# Design review: a minibinder against a structural phage protein

The starting design is a helical minibinder of 63 residues that lays its first two helices against a structural phage protein.

Target sequence: MWDSLRPVIRSLDPVRVENPIVPGTPDVNYNQGWIELKFAERWPPRGGPLRVDHFTRQQRTWLTRRRKAGGRAFLLLKVGAIEWLLFDGAVAAAMLGRVPRERLYEVCAARWTRLPRTEEICKCLLY

Starting binder sequence: QNPFEGNSIEDVVDNLDDAAQGAARPSPRVRSPLLLFLDIVEPHVTDPGDLRRLAEARRLLSQ

Co-folded model of the target and the binder:
Amino acid sequence: MWDSLRPVIRSLDPVRVENPIVPGTPDVNYNQGWIELKFAERWPPRGGPLRVDHFTRQQRTWLTRRRKAGGRAFLLLKVGAIEWLLFDGAVAAAMLGRVPRERLYEVCAARWTRLPRTEEICKCLLY
Amino acid sequence: QNPFEGNSIEDVVDNLDDAAQGAARPSPRVRSPLLLFLDIVEPHVTDPGDLRRLAEARRLLSQ
């Protein structure tokens, strides 16, 4: 996920955060904000809430509090090989892992069925 | 059993409360999704204190 994203947002000077001291620190910092990265292998075949491994209470709290303070925080979800969904950090903190596919489509800031283009995702990341 | 990804109901309510307190600054595109989720959560909450927190969150998200 990171290897595909880095060149797309390179103009925003992204850095992968590998050993954070503060619990819940997102995976990626860029000049204007923070991005949490999450991956799911597939949508649930029977429907129901999408389970997302390692989306912790500390991560949810961090995203929500950054947004509450007026900062930029997002979650970028990849599902399977080709689907990318970008969420506002507070929306993801509340809903990801707790609602099914169709709800996530309704609430995402942007969605792609391929690697997003630089202009498409950077516009979202600057809100 | 809690249906919310193994999170306690208290943690879900805490998360919604925090998000609602920021709602005056985010766009309506953030408030509508949070109101939708609040409607999903409310039937699972039994503690009177948590119900009061959800009522305040709804008030903030609706302004």
């Amino acid at each position: 996920m990171w290897d595909s994203l880095r060149p797309v947002i390179r103009s925003l000077d992204p850095v992968r955060v590998e050993n954070p001291i503060v619990p819940g620190t997102p995976d990626v910092n860029y000049n204007q904000g923070w991005i949490e990265l999450k991956f799911a292998e597939r949508w649930p075949p029977r429907g129901g809430p999408l389970r997302v491994d390692h989306f912790t209470r500390q991560q949810r709290t961090w995203l929500t509090r950054r947004r509450k303070a007026g900062g930029r925080a997002f979650l970028l979800l990849k599902v399977g090989a080709i689907e990318w969904l970008l969420f506002d950090g507070a929306v993801a903190a509340a809903m990801l892992g707790r609602v099914p596919r169709e709800r996530l489509y309704e609430v995402c800031a942007a969605r792609w069925t391929r690697l997003p283009r630089t202009e498409e995702i950077c516009k979202c990341l600057l809100y | 059993q809690n249906p919310f990804e193994g999170n306690s109901i208290e943690d879900v309510v805490d998360n919604l409360d925090d998000a609602a307190q920021g709602a005056a600054r985010p766009s309506p595109r953030v408030r509508s999704p949070l109101l939708l989720f609040l409607d999903i959560v409310e039937p699972h909450v039994t503690d009177p204190g948590d119900l009061r927190r959800l009522a305040e969150a709804r008030r903030l998200l609706s302004q």

The binder's first helix meets a polar, basic surface: Asp11 forms a salt bridge with target Arg57, Asn15 hydrogen bonds to target Arg98, and Asp18 rests against target Thr64. The second helix makes more hydrophobic contacts, with Pro33 against target Val91 and Val107, and Phe37 among target Ala94, Met95, Arg98 and Val99.

All structures and binding effects described here are computed, and none has been measured. Each trial mutates the binder and is compared with the parent sequence, the best design up to that point.

## Trial 1: phenylalanine 4 to glutamate, leucine 36 to phenylalanine, phenylalanine 37 to isoleucine

These three mutations bring a large predicted loss and are dropped. In the parent sequence, Phe4 and Phe37 both touch target Arg98, while Leu36 lies against target Arg103. Disturbed packing is plausible, but the variant has no reliable bound model, and no single mutation can be blamed.

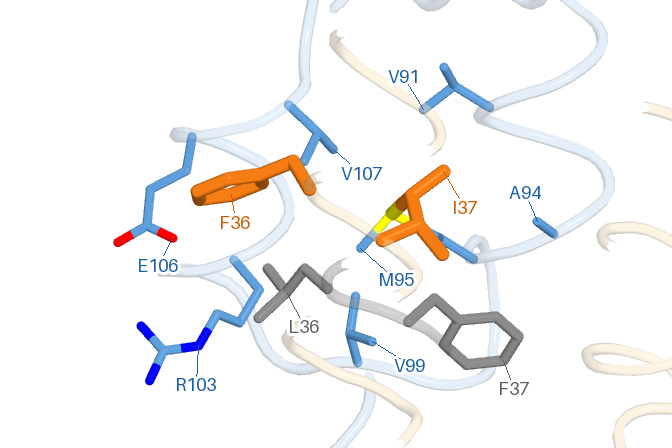
Phenylalanine 37 to isoleucine and leucine 36 to phenylalanine, with old side chains gray, new ones orange, and target residues including Met95, Val99 and Arg103 blue. The close-ups each come from a single predicted structure, whose polar contacts are dashed; a bond that most other predictions lack is treated as absent in the text.

## Trial 2: asparagine 15 to tryptophan, leucine 34 to phenylalanine

Predicted binding is sharply reduced, so the parent sequence stays. There, Asn15 hydrogen bonds to target Arg98 and Leu34 grazes target Ala90, Val91 and Ala94. Larger aromatic side chains may crowd the interface, though the variant cannot be placed with enough confidence to check.

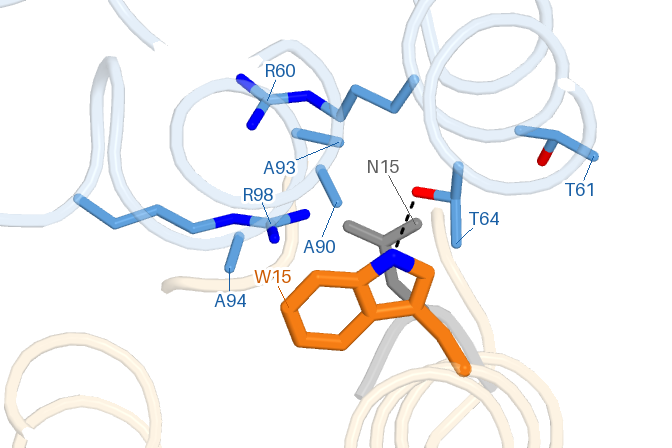
Asparagine 15 to tryptophan, beside target Thr64, Ala94 and Arg98.

## Trial 3: aspartate 18 to glutamate

Glutamate at position 18 gives a predicted gain and enters the parent sequence. It keeps the aspartate's contact with target Thr64 and adds a salt bridge to target Arg65. The extra methylene probably helps the polar tip reach this basic patch.

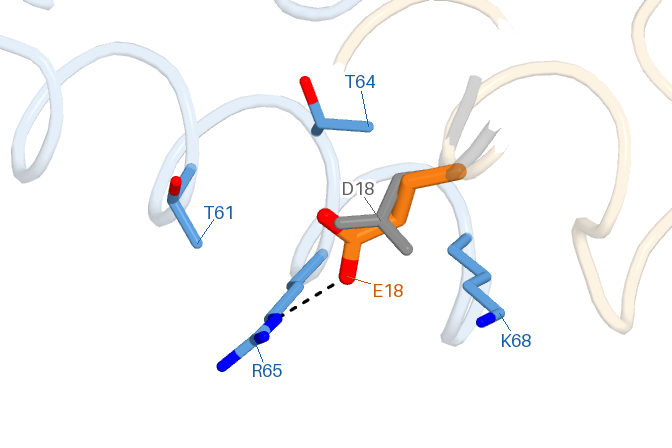
Aspartate 18 to glutamate, with target Thr64, Arg65 and Lys68.

## Trial 4: alanine 19 to serine, glutamine 21 to methionine

This variant is expected to be a much weaker binder and is set aside. In the parent sequence, Ala19 only brushes target Thr64 and Ala90, and Gln21 makes slight contact with target Lys68. The variant has no dependable pose, and such light contacts do not explain the result.

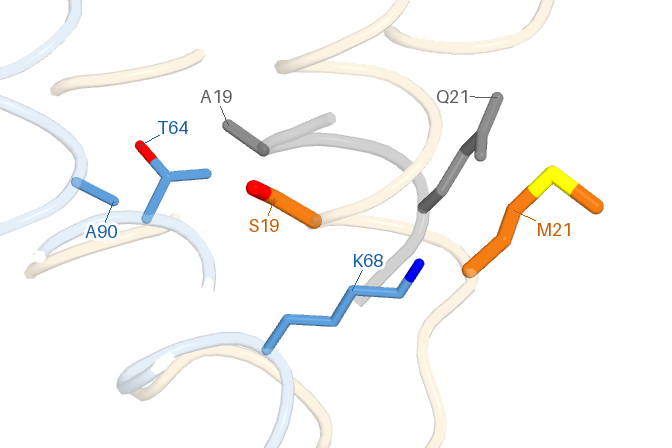
Glutamine 21 to methionine and alanine 19 to serine, near target Thr64, Lys68 and Ala90.

## Trial 5: glutamate 5 to lysine

The charge reversal leaves predicted binding essentially unchanged and is not kept. Neither side chain holds a steady target contact from this loop position, which may explain the tolerance. Elsewhere, binder Leu36 loses contact with target Arg103.

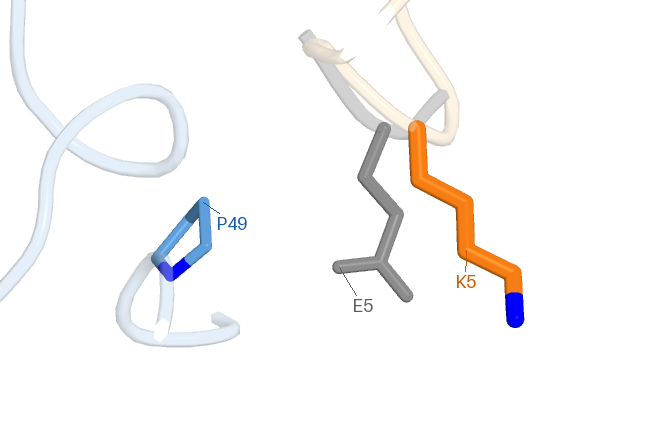
Glutamate 5 to lysine, with target Pro49.

## Trial 6: proline 26 to tyrosine

A large predicted gain follows, and Tyr26 is carried forward. Proline in this binder loop has no lasting target contact, whereas tyrosine lies against target Arg67. An aromatic ring suits arginine's flat, charged end, and removing proline may also relax the loop. Binder Asn15 trades its hydrogen bond with target Arg98 for bonds to target Thr64 and the Ala94 backbone, while binder Glu18 adds a salt bridge to target Lys68.

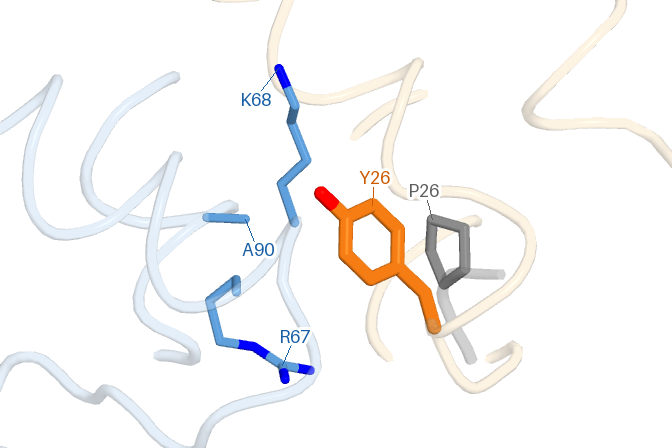
Proline 26 to tyrosine, beside target Arg67, Lys68 and Ala90.

## Trial 7: valine 30 to tyrosine, leucine 36 to tyrosine

With these two tyrosines, predicted binding is greatly reduced, and neither is retained. Binder Tyr30 keeps the valine's contact with target Asp88 and adds target Val91, while Tyr36 still meets target Arg103. Binder Asn15, however, reverts to its earlier hydrogen bond, suggesting that bulk on the second helix shifts how the first sits.

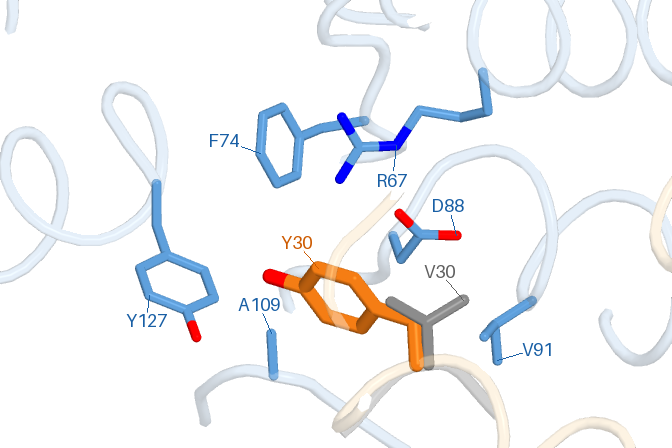
Valine 30 to tyrosine, among target Arg67, Asp88 and Val91.

## Trial 8: glutamate 18 to glutamine

Predicted binding is about the same with glutamine, so Glu18 stays. The glutamate touches target Thr64 and forms salt bridges with target Arg65 and Lys68; glutamine offers a hydrogen bond to that lysine instead. Length and polarity seem to matter more here than charge.

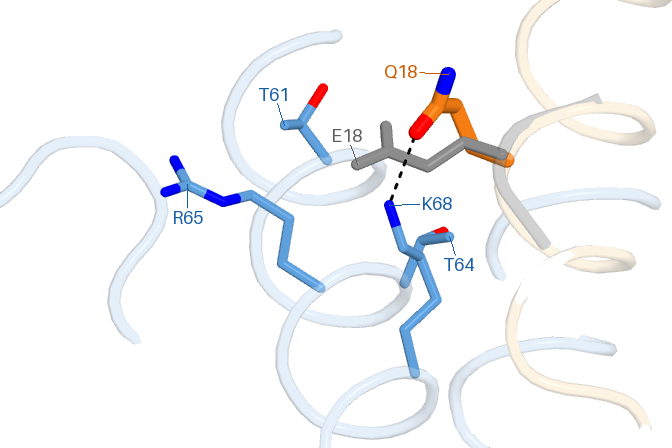
Glutamate 18 to glutamine, with target Thr64, Arg65 and Lys68.

## Trial 9: glutamate 18 to tryptophan

Tryptophan produces a predicted loss and is discarded. It contacts target Thr64 and Lys68, with a backbone hydrogen bond to the latter, but the salt bridges go. Binder Asn15 and Gln21 also lose their hydrogen bonds to the target, so the large ring may unsettle its polar neighbours.

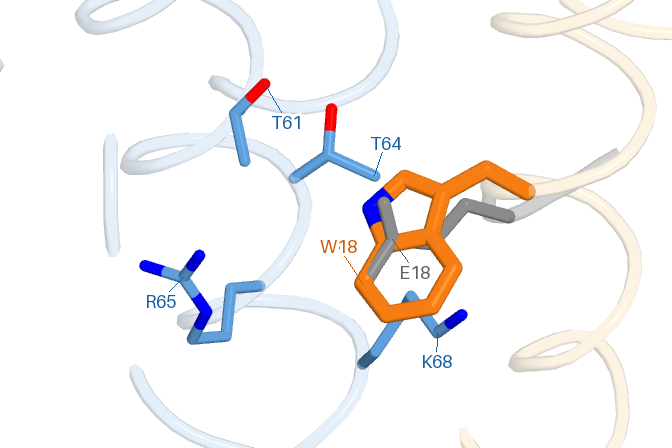
Glutamate 18 to tryptophan, near target Thr64, Arg65 and Lys68.

## Trial 10: leucine 16 to methionine, glutamate 18 to serine, leucine 36 to lysine

The combination is expected to be a weaker binder, and the parent sequence stands. Binder Met16 skims target Ala94 as leucine does. Ser18 replaces the glutamate's broader contacts with a hydrogen bond to target Lys68, and Lys36 hardly reaches target Arg103, whose charge it shares. Either of those last two mutations could be responsible.

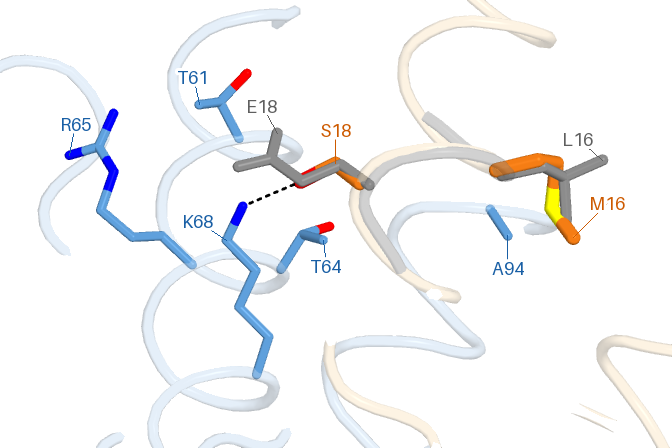
Glutamate 18 to serine and leucine 16 to methionine, with target Thr64, Lys68 and Ala94.

## Trial 11: asparagine 7 to valine, serine 27 to methionine, phenylalanine 37 to alanine

The predicted loss is large, and all three mutations are dropped. Valine cannot reproduce binder Asn7's side-chain hydrogen bonding with target Arg98, while binder Ser27 only grazes target Tyr127 to begin with. Alanine removes the ring that covers the target patch around Met95. That is a plausible cause, but it is not isolated, and no trustworthy bound model emerges.

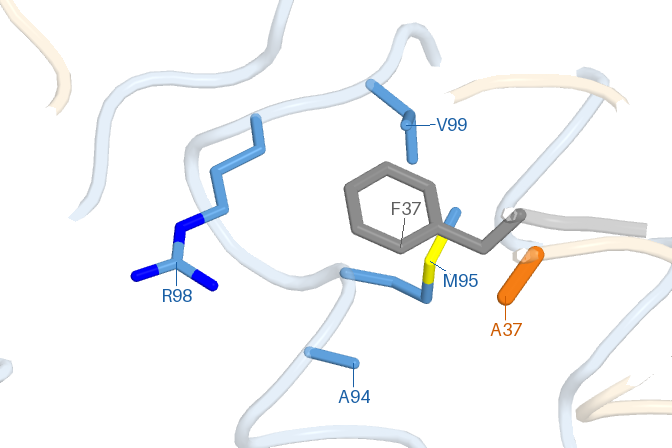
Phenylalanine 37 to alanine, among target Ala94, Met95, Arg98 and Val99.

## Trial 12: valine 30 to glutamate, leucine 36 to alanine, leucine 60 to methionine

Predicted binding is reduced, and the set is not kept. Binder Glu30 gains a salt bridge to target Arg67 but puts negative charge beside target Asp88, where valine is neutral. Ala36 gives up the contact with target Arg103, and binder position 60 has no steady contact either way. Repulsion or lost packing may outweigh the new bridge.

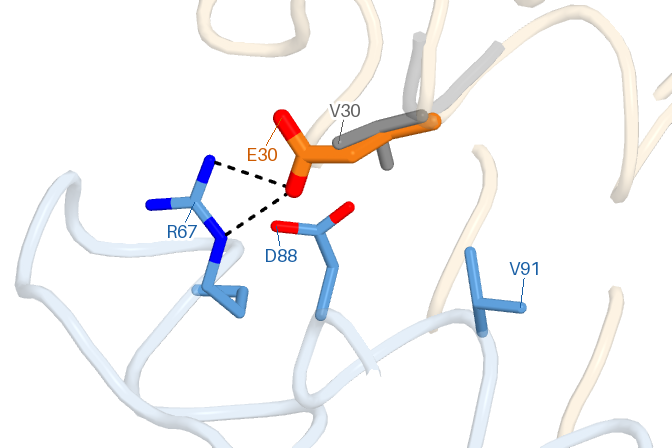
Valine 30 to glutamate, with target Arg67, Asp88 and Val91.

## Trial 13: tyrosine 26 to proline, proline 33 to serine

This pair causes a large predicted loss, leaving the parent sequence in place. Binder Ser33 meets target Val91 and Val107 as proline does, but Pro26 loses the contact with target Arg67, and the polar contacts gained in trial 6 disappear. Because that trial isolates position 26, removing the tyrosine is the likelier cause.

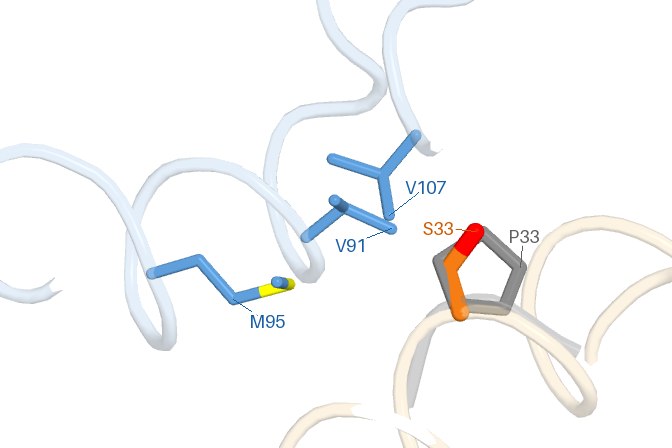
Proline 33 to serine, beside target Val91, Met95 and Val107.

## Trial 14: asparagine 15 to aspartate, glutamate 18 to aspartate

Predicted binding is improved, and both aspartates join the parent sequence. Binder Asp15 exchanges hydrogen bonds to target Thr64 and Ala94 for salt bridges with target Arg57 and Arg98. Asp18 lets go of target Arg65 but still touches target Thr64 and pairs with target Lys68. Since trial 3 favors glutamate at position 18, the acid between two arginines probably drives the gain, although Asp15 is not tested alone.

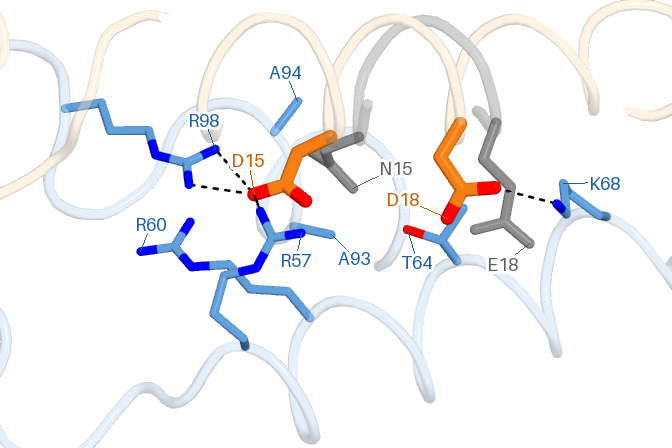
Asparagine 15 to aspartate and glutamate 18 to aspartate, with target Arg57, Thr64, Lys68 and Arg98.

## Trial 15: phenylalanine 37 to methionine

Methionine makes little difference to predicted binding, and Phe37 remains. The new side chain misses target Ala94 but still covers target Met95, Arg98 and Val99. A long hydrophobic group apparently serves this patch without an aromatic ring.

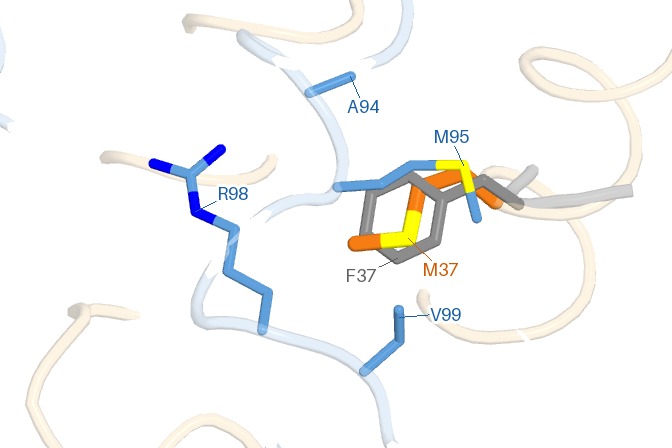
Phenylalanine 37 to methionine, among target Ala94, Met95, Arg98 and Val99.

## Trial 16: asparagine 7 to tyrosine, aspartate 11 to glutamate, proline 33 to alanine

This variant is expected to be a stronger binder and becomes the parent sequence. Binder Tyr7 gives up the asparagine's hydrogen bonds to target Gly97 and Arg98, bonds to target Arg60 instead, and rests against both arginines. Glu11, like the aspartate, only brushes target Arg57 and Arg98. Ala33 keeps its contacts with target Val91 and Val107, which binder Val30 and Leu36 now also reach, respectively. Both the new ring and a resettled second helix could contribute.

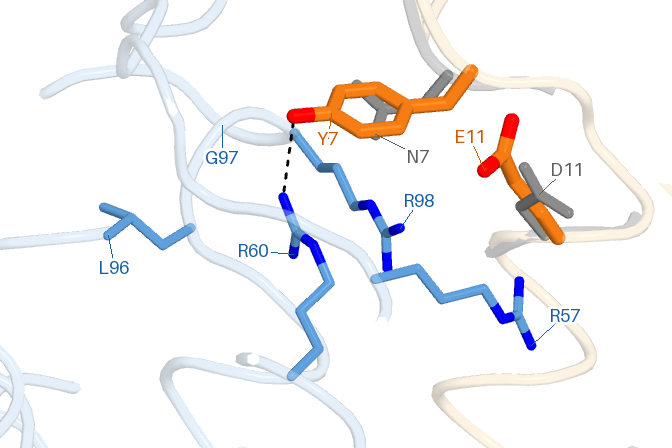
Asparagine 7 to tyrosine and aspartate 11 to glutamate, near target Arg57, Arg60 and Arg98.

## Trial 17: arginine 25 to glycine

Predicted binding holds roughly steady, and glycine is not adopted. Binder Arg25 hydrogen bonds to the backbone of target Lys68 and touches target Gly70, whereas glycine merely skims target Arg67. The arginine's contacts appear to add little net benefit.

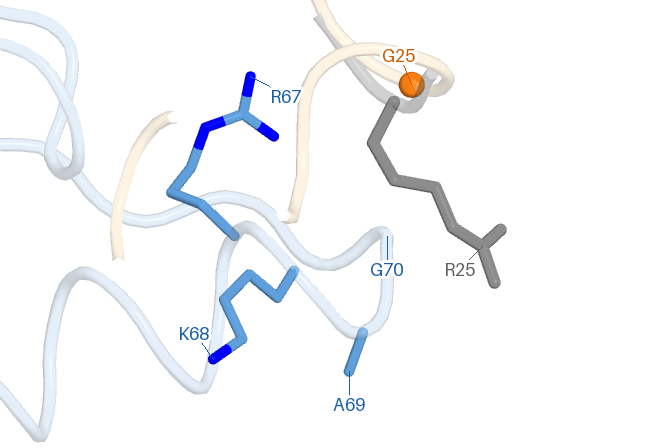
Arginine 25 to glycine, with target Arg67, Lys68 and Gly70.

## Trial 18: glutamate 5 to glycine, glutamate 11 to aspartate

There is no clear predicted gain or loss, so the parent sequence is retained. Binder Glu5 has a salt bridge to target Arg51 in this background, which glycine removes, while Asp11 forms one with target Arg57 that Glu11 lacks. The effects may cancel, or both may be small.

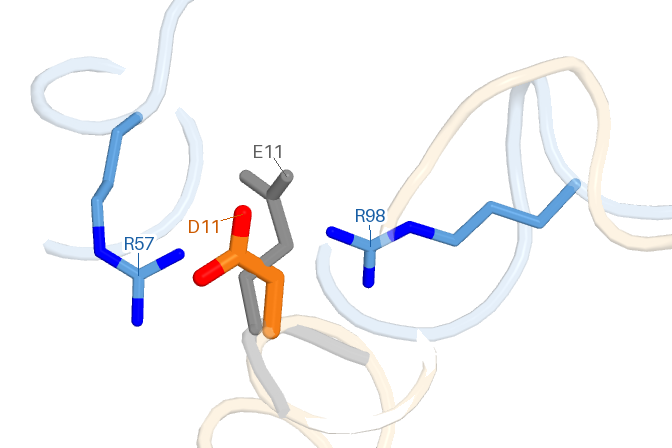
Glutamate 11 to aspartate, beside target Arg57 and Arg98.

## The best design and what the target wants

The variant from trial 16 ranks highest: QNPFEGYSIEEVVDDLDDAAQGAARYSPRVRSALLLFLDIVEPHVTDPGDLRRLAEARRLLSQ

It differs from the start by Tyr7, Glu11, Asp15, Tyr26 and Ala33, with position 18 back at aspartate. Its interface is modelled with confidence, and it is expected to be a much stronger binder than the starting design.

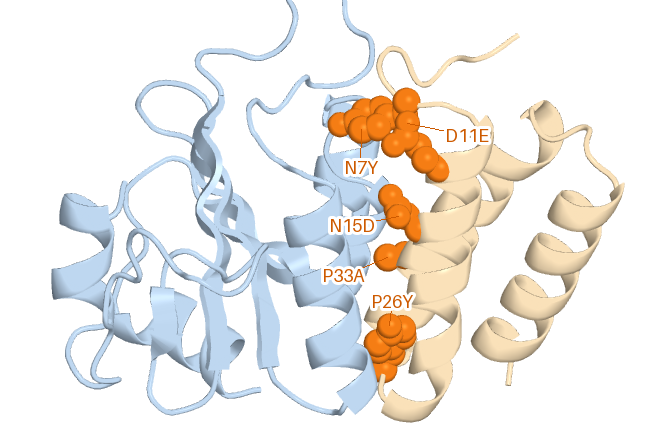
The final complex, with the target pale blue, the binder pale orange and side chains that differ from the start as orange spheres.

The predictions favor acidic and polar side chains along the binder's first helix. Asp14 and Asp15 pair with target Arg57, and Asp15 also engages target Arg98. Binder position 18, facing target Thr64 and Lys68, accepts glutamate or glutamine, or aspartate alongside Asp15. In the binder's loops, the predictions favor tyrosine against arginine: Tyr26 on target Arg67 has the clearest support, while Tyr7 on target Arg60 and Arg98 is supported only in combination.

On the second helix, they favor hydrophobic packing, with compact binder residues at 30 and 33 over target Val91, leucine at 36, and phenylalanine or methionine at 37 against target Met95 and Val99. Binder positions 5 and 25 look tolerant.

The clearest substitution to avoid is tryptophan at binder position 18. Predicted losses also accompany added aromatic bulk at 15, 30, 34 or 36, isoleucine or alanine at 37, serine at 19 with methionine at 21, and like charges beside target Asp88 or Arg103, though each of these cautions rests on mutations made together.